Substitutions in a minibinder against human protein BANP

The surface of human protein BANP covered by this 79-residue minibinder is a small, mostly nonpolar patch on the exposed side of a helix. Structures and the direction of every change in binding are computed predictions, and none has been checked by measurement.

Target sequence: GNSEEDYPNGTWLGDENNPEMRVRCAIIPSDMLHISTNCRTAEKMALTLLDYLFHREVQAVSNLSGQGKHGKKQLDPLTIYGIRCHLFYKFGITESDWYRIKQSIDSKCRTAWRRKQRGQSLAVKSFSRRTPNSSSYCPSE

Starting binder: QEPEFTEEEFLRRLARLARRNPRFRRELKENLNILGYPGFDPDKPASEEEVERIYRLIIRRRVSSHFQRLIRRMEREEQ

Predicted complex (target, then binder):
């Protein structure tokens, strides 16, 4: 889904007054205010949005095309379009700007993949998040 | 770190800037778009009724700390 009904507490990527150039997302208003204040360039904003919209585990197994040597998955194209719309709305990015930003996104995903391999190799541990069950306690210390 | 504004202080400082400071109104417009507030016109002083609506939205969305920092920054920059 890509509507306010799917993310009632979310925000719009892109121009909220232009339905063709906007995508609804789960980023809450307070986080979007933070992003807008702290990201002075299109590239920084793109990479910051990537972290809010795609968990690091997803980044580590994905890239923009969904192609490559390691069975990569494609980052959700609608969400990536939303990022592009947002950067256009906020910074007026050109096609050349977007080409360079796409390269940065793929590079960030490759970095996440490398960190996952190192962490798995070094730690031999799970990073899965536990949800409370009928006993309602977390096993962590 | 900084003490939170009381409701009275928040409204007073917000109203003053929204009435008298065009740069603040432009900044406010950008932030209000993110919050989904329609129709704020940064080219004219905000009415008391509009300031109260904006304040209530800020509180409901739990973003008071963000706007307090914005207000303090704009006040510093007026000097």
């Amino acid at each position: 889904g890509n509507s306010e009904e799917d993310y009632p507490n979310g925000t719009w990527l892109g121009d909220e007054n232009n339905p063709e150039m906007r995508v609804r997302c789960a980023i809450i208003p307070s986080d979007m205010l933070h992003i807008s204040t702290n990201c002075r360039t299109a590239e920084k904003m793109a990479l910051t949005l990537l972290d809010y919209l795609f968990h690091r585990e997803v980044q580590a197994v994905s890239n923009l095309s969904g192609q490559g040597k390691h069975g990569k998955k494609q980052l959700d194209p609608l969400t990536i379009y939303g990022i592009r719309c947002h950067l256009f709305y906020k910074f007026g990015i050109t096609e050349s700007d977007w080409y360079r930003i796409k390269q940065s996104i793929d590079s960030k995903c490759r970095t996440a993949w490398r960190r996952k391999q190192r962490g798995q190799s070094l730690a031999v541990k799970s990073f899965s998040r536990r949800t409370p069950n009928s006993s309602s306690y977390c096993p962590s210390e | 770190q900084e003490p939170e504004f009381t409701e009275e202080e928040f409204l007073r400082r917000l109203a003053r800037l929204a009435r008298r400071n065009p740069r603040f109104r432009r900044e406010l417009k950008e932030n209000l778009n993110i919050l989904g507030y329609p129709g704020f016109d940064p080219d004219k002083p905000a009415s008391e009724e509009e300031v109260e609506r904006i304040y209530r939205l800020i509180i409901r969305r739990r973003v008071s700390s963000h706007f307090q920092r914005l207000i303090r920054r704009m006040e510093r920059e007026e000097q």

In the starting model, binder helices 2 and 4 meet over target Leu33. From helix 2, Asn31 rests against this leucine, and Ile34 covers target Pro29, Met32 and Leu33. From helix 4, Val63 lies against target Ser30 and Leu33, and His66 also reaches Leu33. Each design is made from and compared with the incumbent, the best design so far, which at first is the starting binder.

Design 1. L35N/F67W underperforms the incumbent in silico. Binder Leu35 (helix 2) and Phe67 (helix 4) both graze target Leu33, and Leu35 also brushes target Pro29. The variant has no reliable placement on the target, so its contacts cannot be read. A polar amide may suit this nonpolar spot poorly, or the indole may be too large.

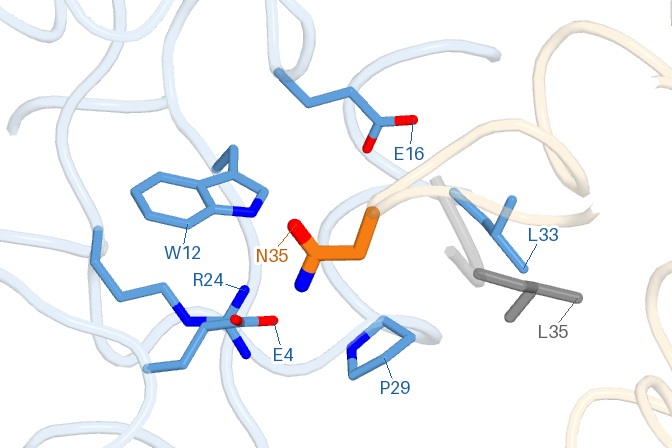
L35N on the incumbent's pose, with the old side chain in gray, the new one in orange and target residues, including Pro29 and Leu33, in blue. Here and below, any dashes link polar atoms that lie close in one sampled model; the text counts only contacts that most of the models share.

Design 2. I34R/R61Y is inferior by the score. Binder Ile34 covers the nonpolar cluster of target Pro29, Met32 and Leu33, whereas Arg61, in helix 3, only skims Pro29. How the variant sits is uncertain. Placing a long, charged arginine over that cluster is a plausible cost, although the tyrosine may also contribute.

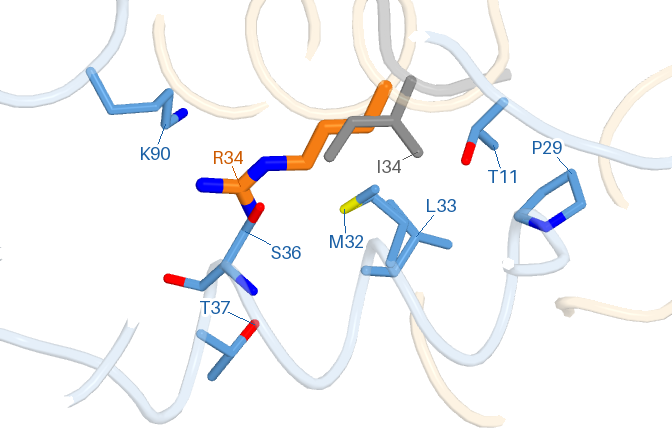
I34R on the incumbent's pose, near target Pro29, Met32, Leu33 and Ser36.

Design 3. With H66Y/F67L, the binder underperforms in silico. Of these neighbors in helix 4, His66 rests on target Leu33 and Phe67 just reaches it. No dependable pose emerges once the first becomes a larger, hydroxyl-bearing ring and the second loses its ring. Either change could disturb the fit around the target leucine.

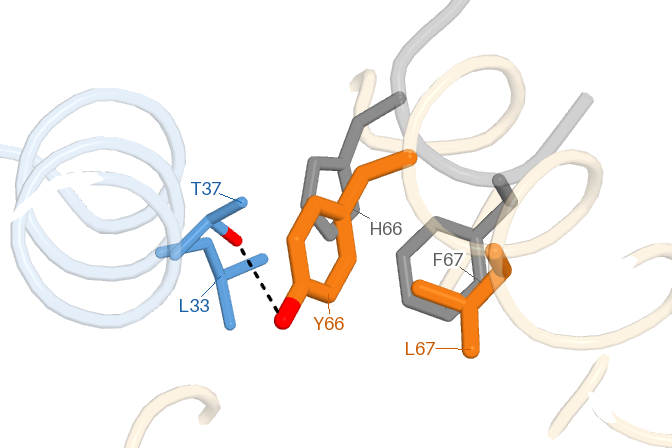
H66Y/F67L beside target Leu33 and Thr37.

Design 4. By the score, N31F/V63R is inferior to the incumbent. Binder Asn31 and Val63 are compact residues lying directly against target Leu33, with Val63 also meeting target Ser30. Both replacements are much larger, and one adds a charge. Crowding is a reasonable inference, but the variant's position is too uncertain to show it.

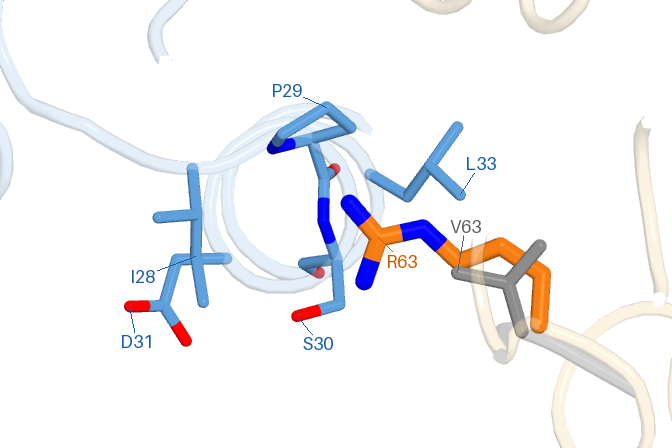
V63R on the incumbent's pose, with target Pro29, Ser30, Asp31 and Leu33.

Design 5. R61M/H66L underperforms in silico, leaving the starting binder as incumbent. The substitutions remove a charge from binder position 61, at the fringe of target Pro29, and exchange the flat ring lying on target Leu33 for a branched chain. No trustworthy pose results. Simply making these two positions more hydrophobic does not appear to help.

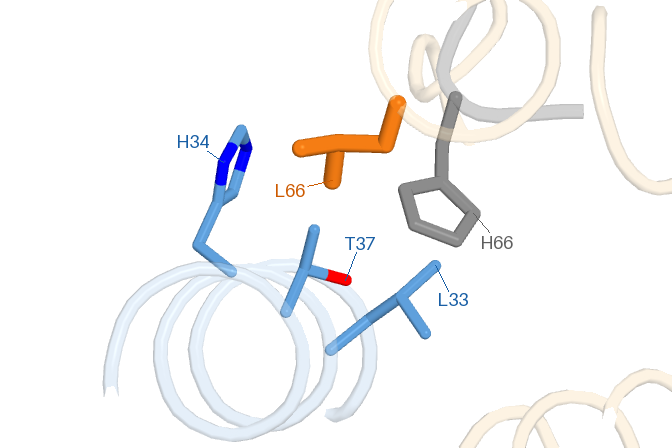
H66L beside target Leu33, His34 and Thr37.

Design 6. I34H/R61K outperforms the incumbent in silico by a wide margin, and both substitutions are carried forward. The binder shifts on the target. Where Ile34 covered target Pro29, Met32 and Leu33, the new binder His34 lies on Leu33 and Ser36, farther along the target helix. Binder Lys61, like the arginine before it, only skims Pro29. In the shifted pose, binder Glu30 forms a salt bridge with target Arg40, and binder Arg62 and Val63 settle against Pro29, while binder Asn31 draws back from Leu33. An imidazole offers a flat face to a leucine and a polar edge to a serine, which may favor this arrangement. The contacts point toward position 34, but the two substitutions are not tested separately.

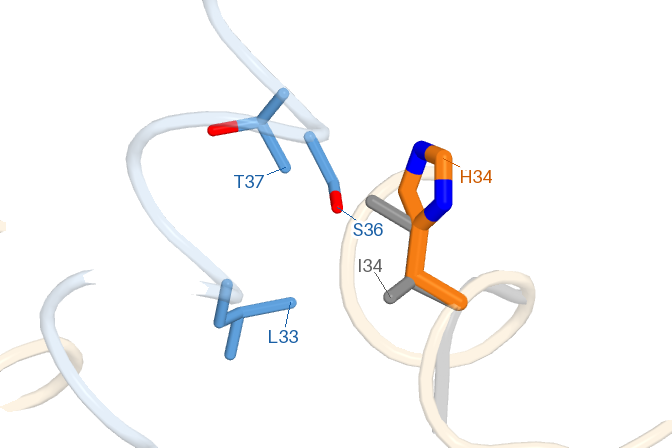
I34H, with the earlier binder laid onto the variant's pose, near target Leu33, Ser36 and Thr37.

Design 7. K61F/R76K is far inferior to the new incumbent by the score. Binder Lys61 makes only glancing contact with target Pro29, and Arg76, in helix 4, has no lasting contact with the target. The variant nevertheless cannot be placed reliably. The contacts do not explain so large a loss.

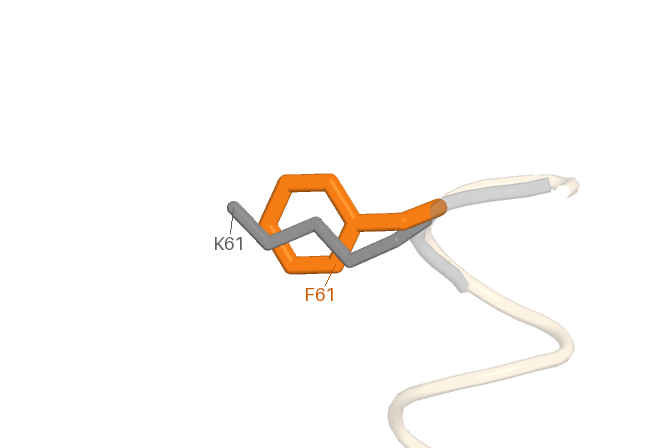
K61F on the incumbent's pose, with no target residue close enough to be drawn.

Design 8. H34Y/R76K greatly underperforms in silico. Binder His34 fits against target Leu33 and Ser36, and with tyrosine there the model finds no convincing pose. The longer ring may overfill a space that accommodates histidine. R76K lies outside the interface, but it also occurs in design 7, so a cost from it cannot be excluded.

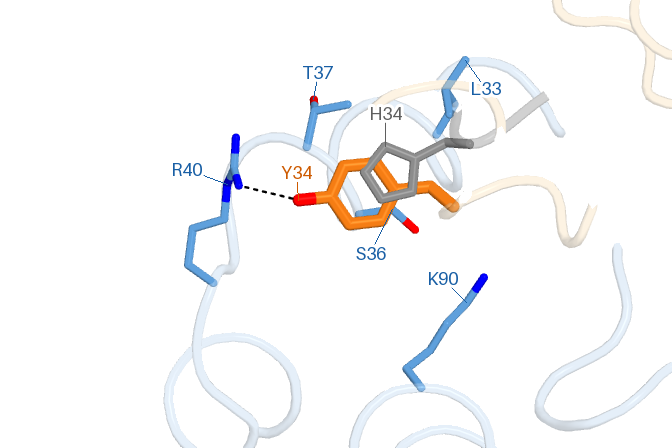
H34Y among target Leu33, Ser36, Thr37, Arg40 and Lys90.

Design 9. The pair L35M/V63L is inferior by the score. In the incumbent, binder Leu35 sits firmly on target Leu33, which Met35 only brushes. Binder Leu63 keeps the valine's contacts with target Pro29, Ser30 and Leu33. Elsewhere, binder His34 reaches target Thr37, Lys61 forms a salt bridge with target Glu16, and Arg62 hydrogen-bonds to the backbone of target Pro8. However, target Ser30 loses its hydrogen bonds with binder Ser65 and the His66 backbone, along with its packing against His66. The larger residue at 63 may nudge helix 4 away, and the peripheral gains apparently do not repay the losses at the center.

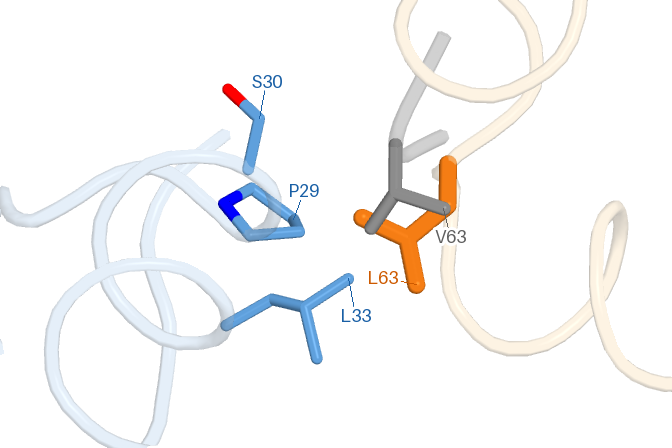
V63L beside target Pro29, Ser30 and Leu33.

Design 10. S65R/H66L underperforms heavily in silico. In the incumbent, binder Ser65 and the His66 backbone both hydrogen-bond to target Ser30, and His66 lies across target Ser30, Leu33 and His34. The variant has no well-defined pose. Arginine is probably too long to reproduce the serine's short-range bond, and leucine lacks the flat face of a ring.

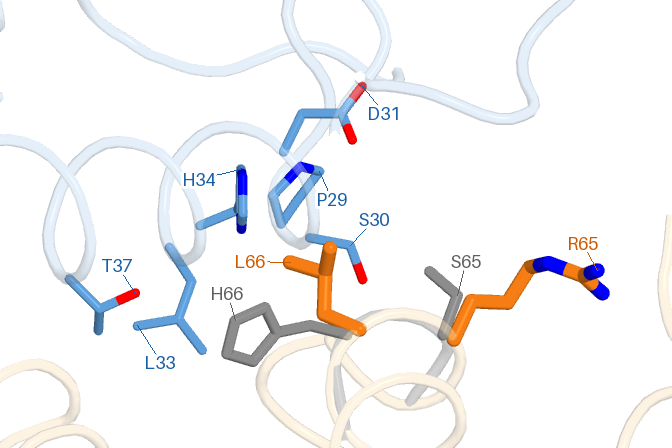
S65R/H66L on the incumbent's pose, near target Ser30, Asp31, Leu33 and His34.

Design 11. By the score, E30D/H34Y is far inferior. Both sites are in binder helix 2, where Glu30 pairs with target Arg40 and His34 meets target Leu33 and Ser36. The variant's contacts are unresolved. A second large loss with Tyr34 strengthens the suspicion that this ring fits poorly, although the shorter acid could also matter.

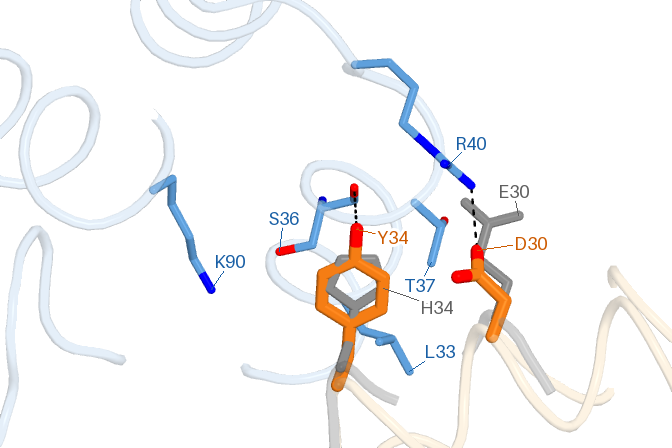
E30D/H34Y with target Leu33, Ser36, Thr37 and Arg40.

Design 12. E30D/L35N underperforms the incumbent in silico by a large margin. It shortens the binder acid that pairs with target Arg40 and replaces binder Leu35, which rests on target Leu33, with a polar residue of similar size. No secure placement is found. As in design 1, an amide against the target leucine may give up water without gaining a hydrogen-bond partner.

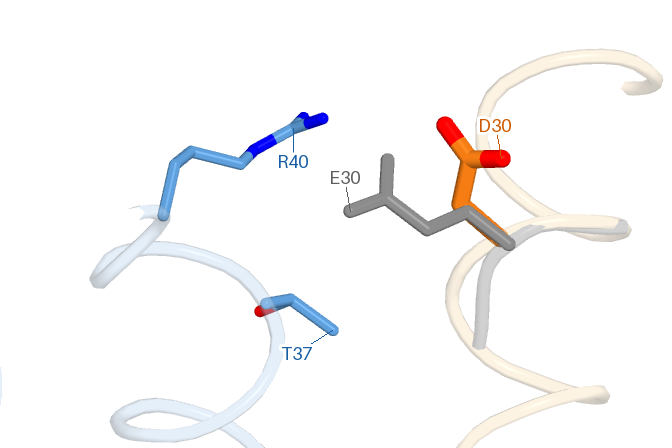
E30D on the incumbent's pose, beside target Thr37 and Arg40.

Design 13. With V63L/F67W, the binder is far inferior by the score. In helix 4, Val63 covers target Pro29, Ser30 and Leu33, and Phe67 adjoins Leu33. Enlarging both leaves no credible pose. Since Leu63 still allows a defined complex in design 9, the bulk of tryptophan, alone or together with the leucine, is the likelier cause.

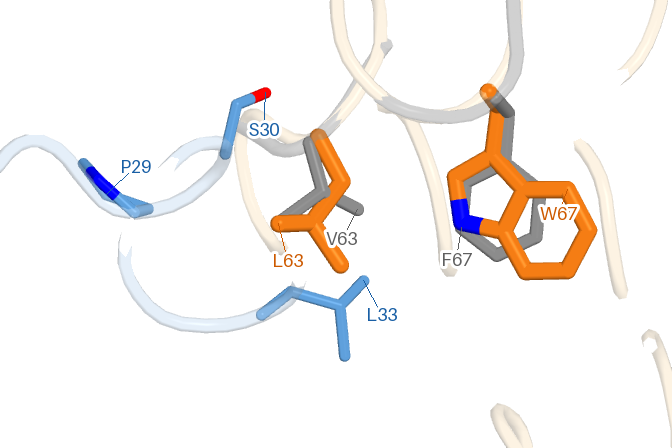
V63L/F67W on the incumbent's pose, with target Pro29, Ser30 and Leu33.

Design 14. K29R/H66L strongly underperforms in silico. Binder Lys29, in helix 2, makes no persistent target contact, and arginine preserves its charge. Binder His66, by contrast, spans target Ser30, Leu33 and His34. The pose is again indeterminate, as in both earlier designs with Leu66, which suggests that a branched aliphatic chain is a poor substitute for the ring.

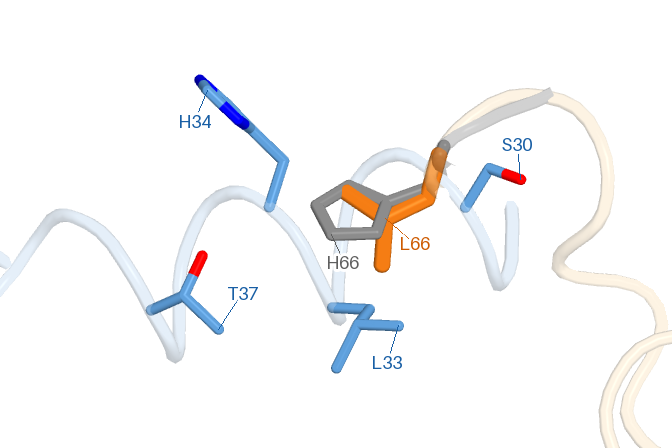
H66L on the incumbent's pose, near target Ser30, Leu33, His34 and Thr37.

Design 15. R62Y/F67E is inferior by the score, and by a wide margin. Binder Arg62, in the loop before helix 4, lies against target Pro29, while Phe67 lies against target Leu33. The variant cannot be positioned with confidence. A carboxylate next to the target leucine is expected to be costly, and tyrosine may not follow the proline's surface as a flexible arginine can.

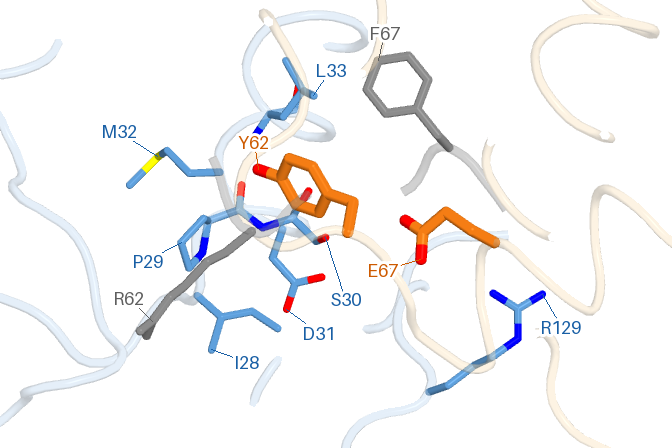
R62Y/F67E on the incumbent's pose, with target residues including Pro29, Ser30, Leu33 and Arg129.

Design 16. N31A/H66F is far superior by the score and becomes the incumbent, with both substitutions retained. Binder Asn31 only grazed target Leu33 and Thr37, whereas Ala31 sits snugly against Leu33. Binder Phe66 keeps the backbone hydrogen bond to target Ser30 and the contacts with target Ser30, Leu33 and His34, and it extends to target Thr37. A methyl group may let helix 2 close in on the leucine, while the phenyl ring preserves histidine's flat shape and adds nonpolar surface. The share due to each substitution is unknown.

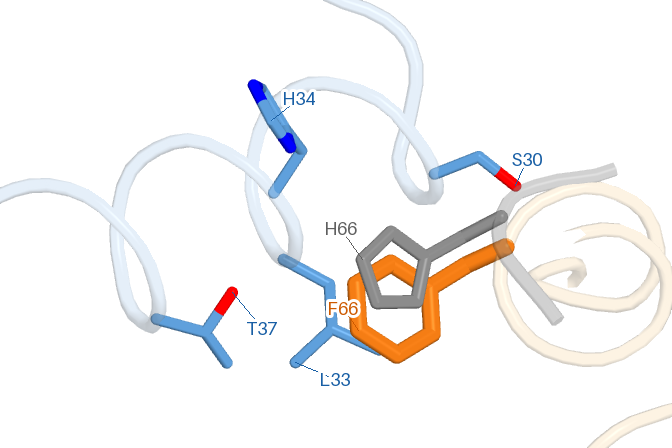
H66F beside target Ser30, Leu33, His34 and Thr37.

Design 17. E30D/R69A is about level with the incumbent by the score and is not adopted. In this incumbent, binder Glu30 only brushes target Thr37 and Arg40, and Asp30 restores a salt bridge to Arg40. In helix 4, Ala69 gives up the arginine's faint contact with target Ser30. The salt bridge may be worth little at the edge of the site, or the two changes may cancel. The result also hints that the losses in designs 11 and 12 owe more to Tyr34 and Asn35 than to Asp30, although the background differs.

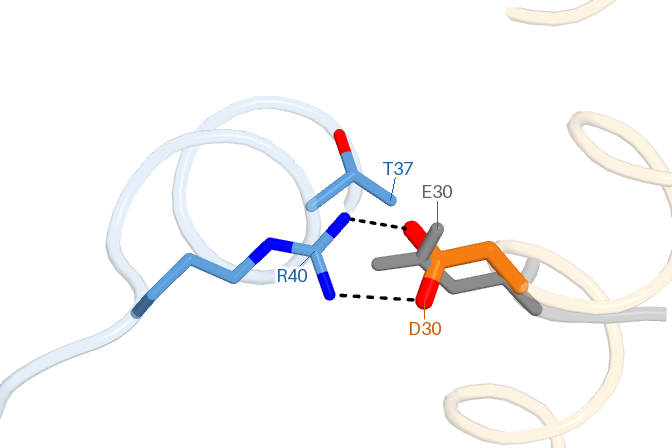
E30D beside target Thr37 and Arg40.

The best binder overall is design 16, which carries N31A/I34H/R61K/H66F. It far outperforms the starting binder in silico, and its interface is predicted with confidence.

Final binder: QEPEFTEEEFLRRLARLARRNPRFRRELKEALNHLGYPGFDPDKPASEEEVERIYRLIIRKRVSSFFQRLIRRMEREEQ

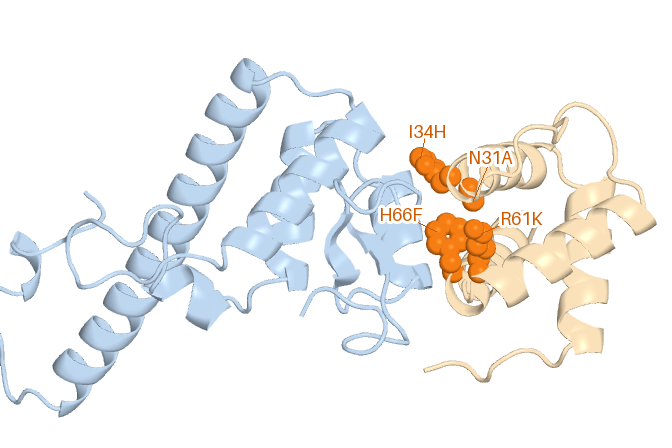
The whole final complex, with the target in pale blue, the binder in pale orange and the side chains that differ from the start as orange spheres.

The predictions favor a binder that surrounds target Leu33 with closely fitting, mostly nonpolar side chains: Ala31, His34 and Leu35 from helix 2, and Val63, Phe66 and Phe67 from helix 4. Because substitutions come in pairs, the preference at each position is an inference. The favored pattern is a small residue at 31, a compact polar ring at 34 facing target Ser36, leucine at 35, valine at 63 and phenyl rings at 66 and 67, with the ring at 66 stretching from target Ser30 to Thr37. Around this core, binder Ser65 and the backbone of residue 66 hydrogen-bond to target Ser30, while binder Arg62 lies on target Pro29 and hydrogen-bonds to target Asn9. Lysine is best kept at binder position 61, although its contacts do not show why.

The predictions disfavor designs with extra bulk at binder positions 31, 63 or 67, arginine or tyrosine at 34, asparagine or methionine at 35, a charge at 63, 65 or 67, or leucine in place of either helix 4 ring. Added salt bridges at the rim bring no evident predicted gain by themselves, so the fit around target Leu33 and the hydrogen bonds to target Ser30 come first.